# Side-chain swaps in a minibinder against a GCN5-related N-acetyltransferase

The target is a GCN5-related N-acetyltransferase from Alphaproteobacteria.

Target sequence: MTDKASRVDRYLTLTRQTLPDSARSRDWPVVNDHCFQRIILDHISGGVWYDHINRPAYKNMTDAQLAQAIKLAEDILHGRAYLHAMNRQSLKWRGKLRQ

Starting minibinder: DDDDDDDESEEYRRRRARRDFRIALEIARRLRREGGSLSPRRKRRLAEQALNNVDDLLDDFERLAKSSPISARTRRLVAAAAALAAIIEALAAR

This is the structural model for those sequences.
Amino acid sequence: MTDKASRVDRYLTLTRQTLPDSARSRDWPVVNDHCFQRIILDHISGGVWYDHINRPAYKNMTDAQLAQAIKLAEDILHGRAYLHAMNRQSLKWRGKLRQ
Amino acid sequence: DDDDDDDESEEYRRRRARRDFRIALEIARRLRREGGSLSPRRKRRLAEQALNNVDDLLDDFERLAKSSPISARTRRLVAAAAALAAIIEALAAR
Repeated sequence: MTDKASRVDRYLTLTRQTLPDSARSRDWPVVNDHCFQRIILDHISGGVWYDHINRPAYKNMTDAQLAQAIKLAEDILHGRAYLHAMNRQSLKWRGKLRQ
Repeated sequence: DDDDDDDESEEYRRRRARRDFRIALEIARRLRREGGSLSPRRKRRLAEQALNNVDDLLDDFERLAKSSPISARTRRLVAAAAALAAIIEALAAR
């Protein structure tokens, strides 16, 4: 409980600042903070995250979900995750995948 | 910085949508200005970035519309975003 506020801050820093800043020098399919949030939250939910997590997500993720979101953001940042494939899967769940 | 995707007010969602629209518009302008010097792969990536912003904008308003009527002002932004998506696709196909 006492550590949750710092992990929420870590998650928000990663998705709102670090990942978008890194996108400026990367060949990534998304560049905007809430696109990263969509991709991450959908993946930890296994579907459209709005169906699984009450809004706002950063207040309503369980500790386990928040840990997963942080790890996934870090994996994206460090090239351990395939962001292009993750984005396509998120869009597929939403019926928005383009050719 | 009010980029919280969880704010439910129409005003907040409209402000966020304007930011998404501006990012997509900047990319479209770059495709128009520099498209001849970009590889087809780079053009597709830029178009994908812009279209993902437009898709997130449209998803936000689909969710909002489920709970309340959306204003004429918001409808105009949605229409402009759809038109911009078509322009981006055309620019990337050149």

Every gain, loss or lack of change described here, like every structure, is computed rather than measured.

## Round 1: valine in place of Glu48 and Gln49

With valine in place of both Glu48 and Gln49 in binder helix 3, predicted binding is weaker than for the starting design, which stays the baseline. Glu48 originally rests against target Pro29, while Gln49 hydrogen-bonds to the backbone of target Trp28 and lies against Pro29 and Val31. The variant has no reliable placement on the target. Valine is short and has no polar group, so it plausibly suits this loop poorly, although the two swaps cannot be judged separately.

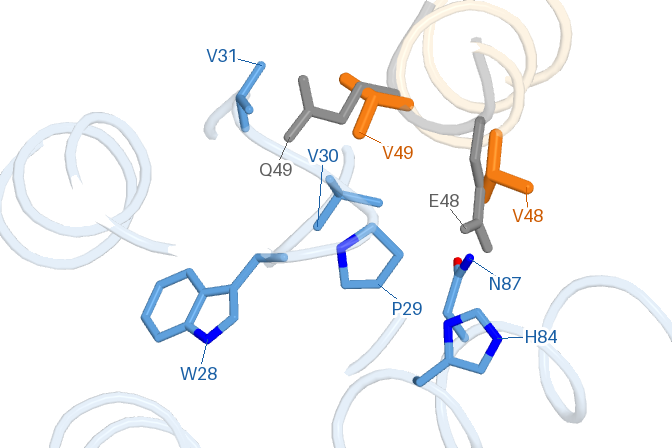
Valine in place of Glu48 and Gln49 near target Trp28, Pro29 and Val31, with old side chains gray, new ones orange and target residues blue. In every panel, a dashed line is a polar contact in that particular model; a bond that most other predictions lack is treated as absent in the text.

## Round 2: glutamine in place of Glu48

Glutamine in place of binder Glu48 is predicted to be deleterious, and the binding mode becomes uncertain. Glutamine keeps roughly the shape of glutamate but drops its charge, which suggests that the charge matters. The original contact with target Pro29 does not explain why.

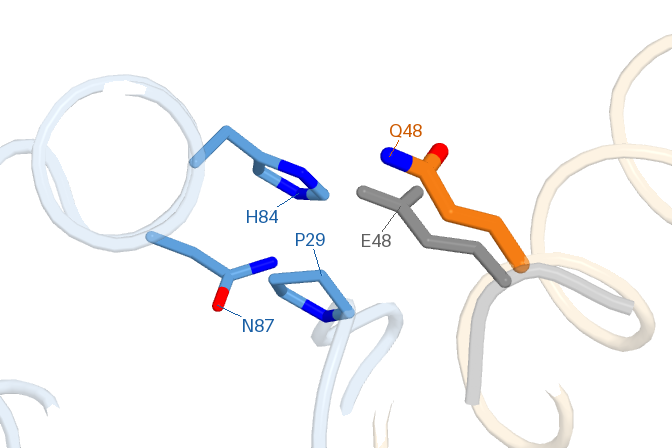
Glutamine in place of Glu48, with target Pro29, His84 and Asn87.

## Round 3: tyrosine in place of Gln49

The binder with tyrosine in place of Gln49 is predicted to bind worse, and no dependable complex emerges. Glutamine offers a slim amide to the backbone of target Trp28 while fitting against Pro29 and Val31. A rigid aromatic ring probably cannot reproduce that arrangement.

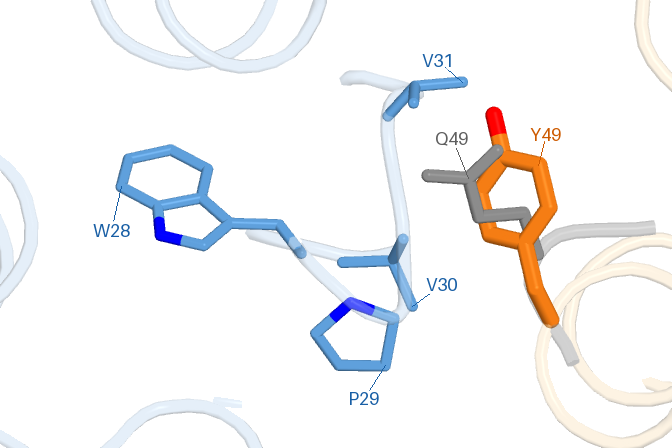
Tyrosine in place of Gln49, beside target Trp28 through Val31.

## Round 4: leucine in place of Asp5, methionine in place of Asp6, asparagine in place of Arg45

Leucine in place of Asp5, methionine in place of Asp6 and asparagine in place of Arg45 are together predicted to be neutral, so the baseline stands. In binder helix 1, Asp5 grazes target Trp49 and Asp6 leans on Pro56; neither replacement holds a contact. In helix 3, Asn45 still meets target Asp27, through a hydrogen bond instead of a salt bridge, which may be an adequate substitute. Elsewhere, binder Asp59 gains packing against target Lys96, and binder Asp56 loses packing against target Arg38.

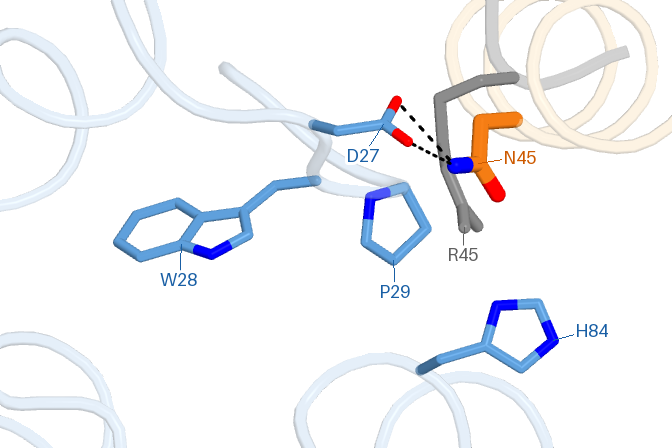
Asparagine in place of Arg45, near target Asp27, Trp28 and Pro29.

## Round 5: leucine in place of Asp6, glycine in place of Asp56, asparagine in place of Asp60

Putting leucine in place of Asp6, glycine in place of Asp56 and asparagine in place of Asp60 is computed to be unfavorable, and leaves the binder's position unresolved. In the baseline, Asp6 touches target Pro56 and Asp60 only brushes target Tyr50, whereas Asp56 nestles against target His34 and Arg38 and forms a salt bridge with the latter. Glycine removes that side chain and tends to destabilize helices. It is the likeliest cause, but is not tested alone.

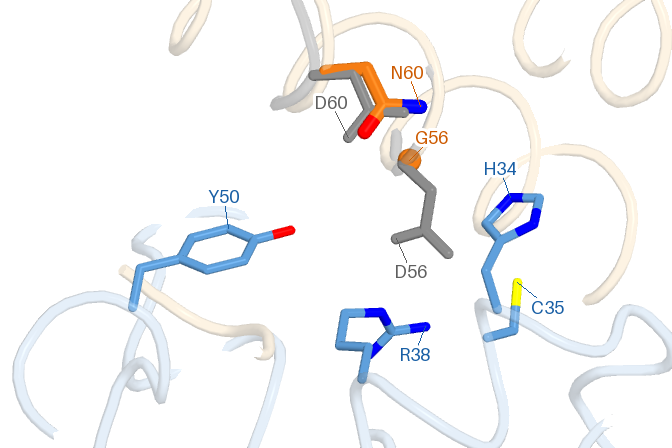
Glycine in place of Asp56 and asparagine in place of Asp60, overlaid on the earlier pose near target His34, Arg38 and Tyr50.

## Round 6: threonine in place of Asp6, histidine in place of Arg16

With threonine in place of binder Asp6 and histidine in place of binder Arg16, predicted binding is about the same, and neither swap is kept. Position 6 lets go of target Pro56, and position 16, in helix 2, lets go of target His34. These contacts appear dispensable, which for Asp6 agrees with round 4.

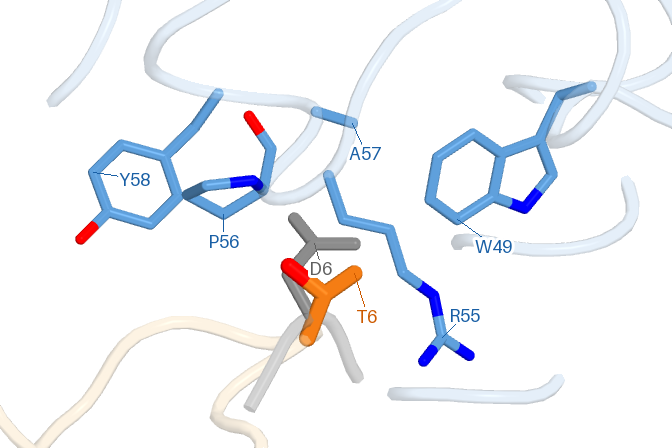
Threonine in place of Asp6, near target Arg55, Pro56 and Tyr58.

## Round 7: tyrosine in place of Asn52

Tyrosine in place of Asn52, in binder helix 3, makes predicted binding weaker. The asparagine hydrogen-bonds to the backbone of target Pro29 and sits against Val30, while the tyrosine variant cannot be placed with any certainty. As at position 49, the likely lesson is that this loop's backbone suits a compact amide better than a bulky ring.

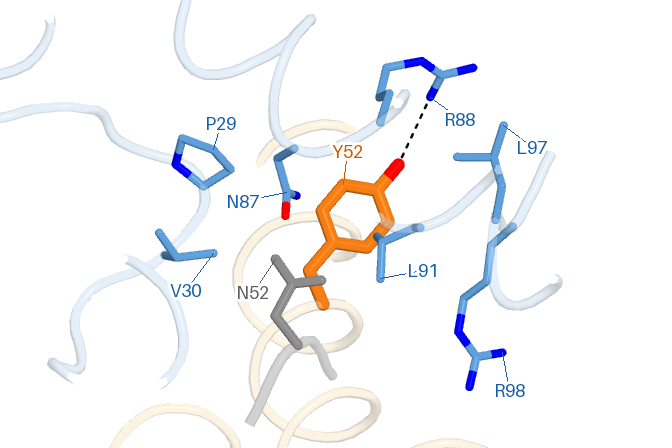
Tyrosine in place of Asn52, among target Pro29, Val30, Leu91 and Arg98.

## Round 8: methionine in place of Arg19, histidine in place of Arg45, lysine in place of Glu89

The combination of methionine in place of Arg19, histidine in place of Arg45 and lysine in place of Glu89 is predicted to be deleterious, with no well-defined complex. These binder residues, in helices 2, 3 and 4, originally form salt bridges with target Asp33, Asp27 and Arg98, respectively. Methionine and mostly neutral histidine give up the attraction, and lysine could repel Arg98. Lost charge pairing is a reasonable explanation, though each swap's share is unknown.

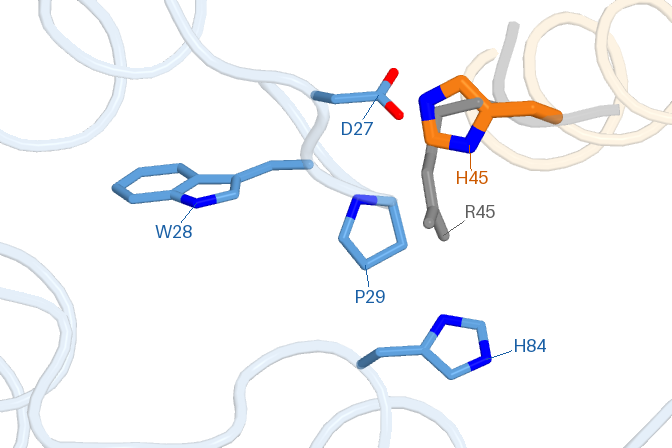
Histidine in place of Arg45, near target Asp27, Trp28 and Pro29.

## Round 9: aspartate in place of Asn52, leucine in place of Asp55, alanine in place of Asp59

With aspartate in place of Asn52, leucine in place of Asp55 and alanine in place of Asp59, the design is predicted to bind worse. Its docking is too uncertain to read, but the old contacts along binder helix 3 offer possible reasons. Aspartate cannot donate the hydrogen bond that Asn52 gives the backbone of target Pro29. The other swaps remove the acids that pair with target Arg98 (from Asp55) and with Arg94 and Lys96 (from Asp59).

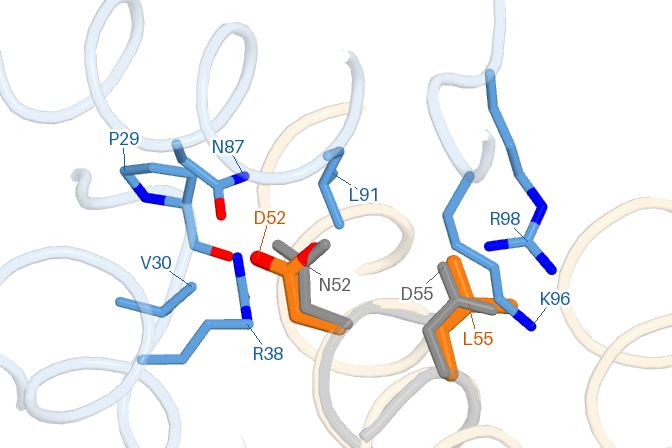
Aspartate in place of Asn52 and leucine in place of Asp55, overlaid on the earlier pose near target Pro29, Val30 and Arg98.

## Round 10: glutamate in place of Asp7, arginine in place of Glu26 and Ala86

Glutamate in place of Asp7, with arginine in place of both Glu26 and Ala86, is predicted to be beneficial, and this variant becomes the baseline. None of these positions, in binder helices 1, 2 and 4, holds a lasting target contact before or after. Binder Arg63 no longer sits close to the like charge of target Arg55, which may help, but direct contacts do not explain the gain and no single swap can be credited.

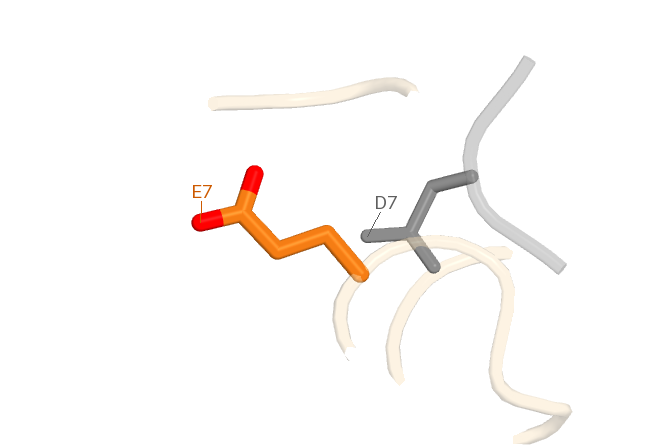
Glutamate in place of Asp7, with the old binder overlaid on the new pose and no target residue near enough to draw.

## Round 11: histidine in place of Asp20

With histidine in place of Asp20, predicted binding is much weaker than for the new baseline. This aspartate in binder helix 2 hydrogen-bonds to target Asn32 and His34 and tucks against the latter. The variant finds no convincing bound arrangement, perhaps because the larger ring cannot match the carboxylate's hydrogen-bonding geometry.

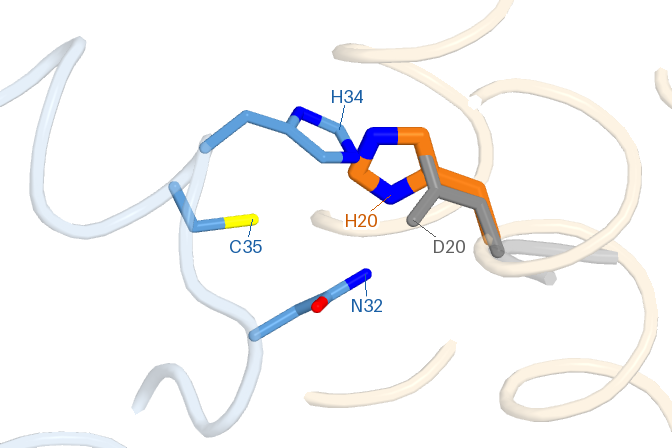
Histidine in place of Asp20, overlaid on the earlier pose beside target Asn32, His34 and Cys35.

## Round 12: glutamate in place of Arg41, tyrosine in place of Glu62

Glutamate in place of Arg41 plus tyrosine in place of Glu62 is computed to be strongly unfavorable, and the binder's placement becomes doubtful. From opposite ends of binder helix 3, Arg41 forms a salt bridge with target Asp27 and Glu62 with target Lys96. The first swap would set acid against acid, and the second removes a complementary charge. Either or both could be responsible.

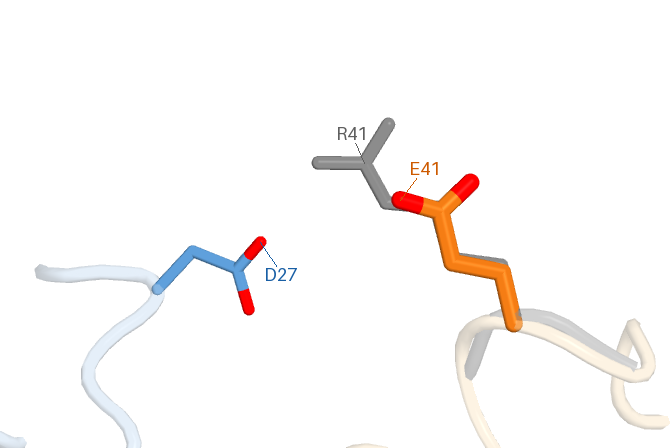
Glutamate in place of Arg41, overlaid on the earlier pose beside target Asp27.

## Round 13: glutamine in place of Ile23, valine in place of Arg63

With glutamine in place of Ile23 and valine in place of Arg63, the design is predicted to bind better, and both swaps join the baseline. In binder helix 2, Gln23 turns a glancing contact with target Asn32 into a hydrogen bond. In helix 3, Val63 keeps the packing against target Tyr50 but gives up a salt bridge to Asp51. Binder Asp5 also gains a salt bridge with target Lys59. A small hydrophobic side chain seems sufficient beside Tyr50, though the gain belongs to the pair.

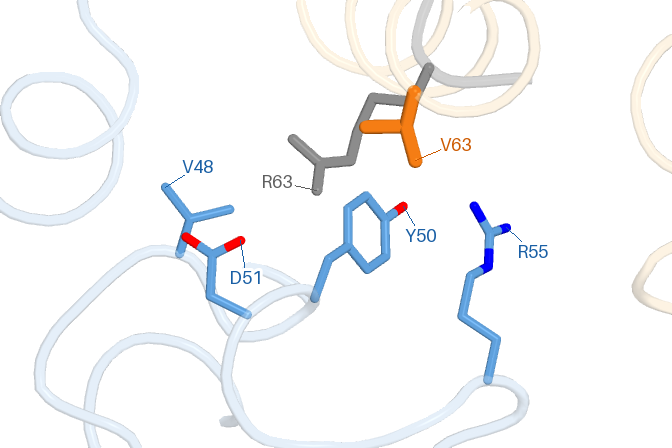
Valine in place of Arg63, near target Tyr50, Asp51 and Arg55.

## Round 14: glutamate in place of Arg19

Glutamate in place of binder Arg19 is predicted to be highly deleterious. The salt bridge to target Asp33 disappears and Glu19 finds no steady partner, as one would expect of like charges. Binder Gln23 also loses its hydrogen bond to target Asn32, and binder Gln49 its packing against target Val31. A new backbone hydrogen bond from binder Asp4 to target Tyr58 does not compensate. Consistent with round 8, position 19 appears to need a positive charge.

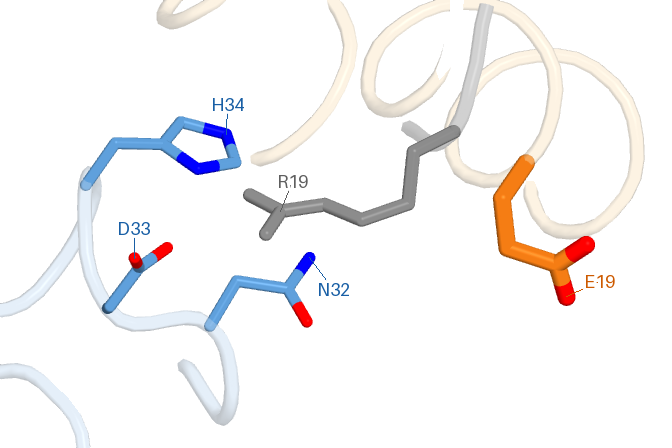
Glutamate in place of Arg19, near target Asn32, Asp33 and His34.

## Round 15: methionine in place of Asn53

Methionine in place of Asn53, in binder helix 3, makes predicted binding much stronger and is carried into the baseline. Asn53 hydrogen-bonds to target Asn32, whereas Met53 only skims Val31, Asn32 and Cys35.

Elsewhere, binder Asp4 gains a backbone hydrogen bond to target Tyr58, and binder Glu7 settles against target Pro56. However, binder Gln23 loses its bond to Asn32, and binder Asp20 comes near the like charge of target Asp33. A flexible nonpolar side chain may suit the surface around Val31 and Cys35, but such light contacts do not fully explain so large a gain.

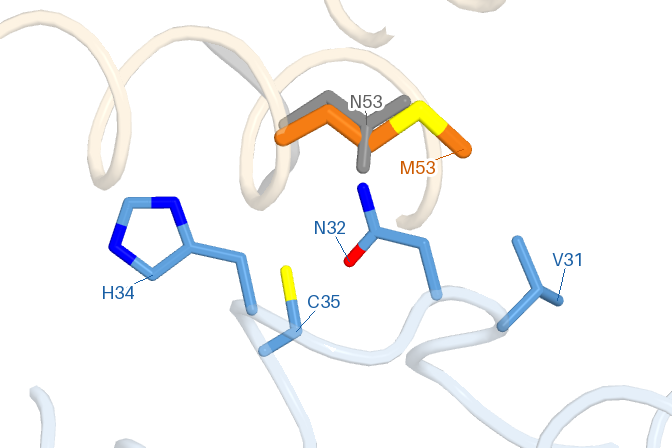
Methionine in place of Asn53, near target Val31, Asn32 and Cys35.

## Round 16: glutamate in place of Asp5

Glutamate in place of binder Asp5 is predicted to be neutral and is not kept. The salt bridge to target Lys59 goes, as do the contacts of binder Asp4 with target Tyr58 and of binder Glu7 with target Pro56. That so much can loosen without a clear cost suggests this part of helix 1 contributes little.

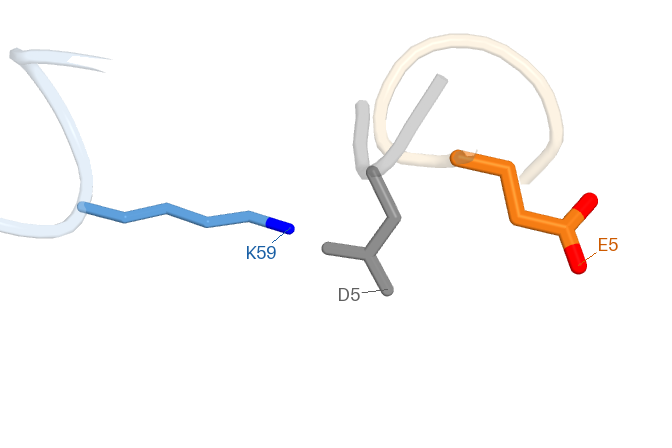
Glutamate in place of Asp5, with target Lys59.

## Round 17: aspartate in place of Glu8

Aspartate in place of Glu8, in binder helix 1, leaves predicted binding essentially unchanged, so the baseline stays. The shorter acid keeps the salt bridge and packing with target Arg55 but no longer reaches Pro56. Binder Arg13 now leans on Arg55, while binder Asp4 parts from target Tyr58 and binder Asp56 from target Cys35. Preserving the charge pair may be enough here.

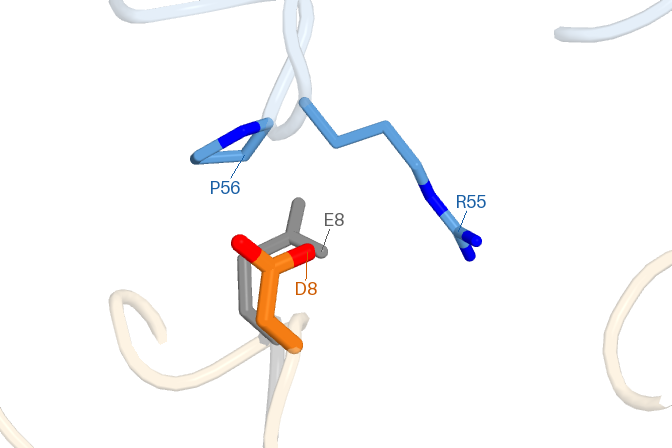
Aspartate in place of Glu8, beside target Arg55 and Pro56.

## Round 18: leucine in place of Asp59

The binder with leucine in place of Asp59 is predicted to bind far worse. From helix 3, Asp59 forms salt bridges with target Arg94 and Lys96, while leucine merely grazes Arg94. Binder Glu7 also loses its packing against target Pro56 and Tyr58, and binder Asp60 against target His34. Leucine is branched much like aspartate, so the missing charge is the probable cause, in keeping with round 9.

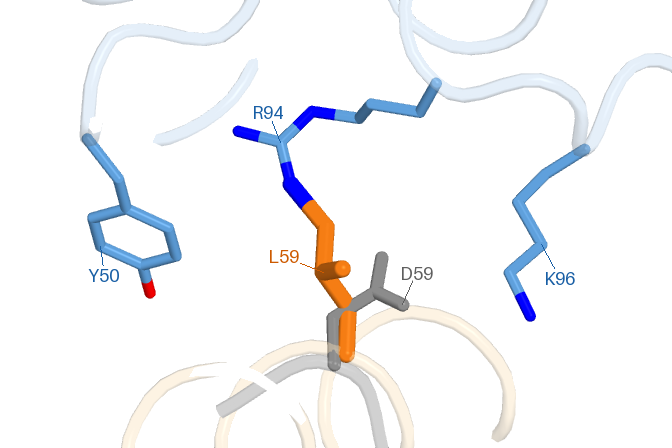
Leucine in place of Asp59, near target Tyr50, Arg94 and Lys96.

## The resulting design

The best design overall is the one from round 15, which has a confidently modelled interface and is predicted to bind far better than the start. It carries Glu7, Arg26 and Arg86 from round 10, Gln23 and Val63 from round 13, and Met53.

Final sequence: DDDDDDEESEEYRRRRARRDFRQALRIARRLRREGGSLSPRRKRRLAEQALNMVDDLLDDFEVLAKSSPISARTRRLVAAAAALARIIEALAAR

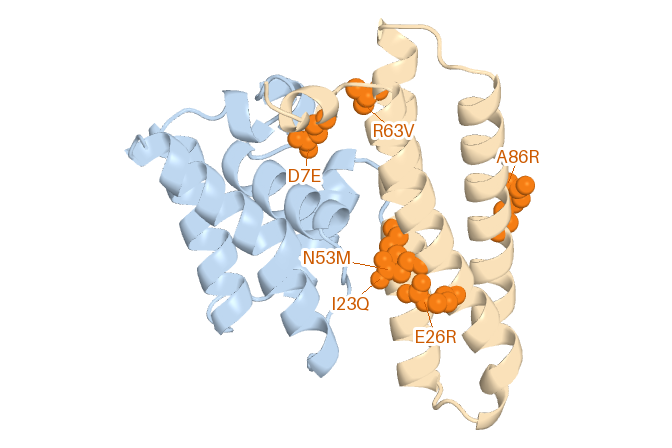
The whole final complex, with the target pale blue, the binder pale orange and side chains that differ from the start as orange spheres.

## What this target wants from a binder

The predictions favor an interface carried by binder helix 3, supported by helix 2, with charges matched patch by patch. Binder Arg19 faces target Asp33, and Arg41 and Arg45 face target Asp27, although asparagine is tolerated at 45 in one combination. Binder acids at 55, 56, 59 and 89 meet target Arg38, Arg94, Lys96 and Arg98. Single swaps support Arg19 and Asp59 most directly; evidence for the others comes from grouped swaps.

Along target Trp28 to Cys35, the predictions favor glutamate at binder position 48, amides at 49 and 52 that bond to the loop backbone, aspartate at 20 and methionine at 53. Valine at 63, against target Tyr50, is favored together with glutamine at 23. Helix 1 looks more forgiving despite its modelled contacts.

The predictions argue against putting rings at binder positions 20, 49 or 52, removing the charge at 48 or 59, reversing it at 19, or stripping several salt bridges at once.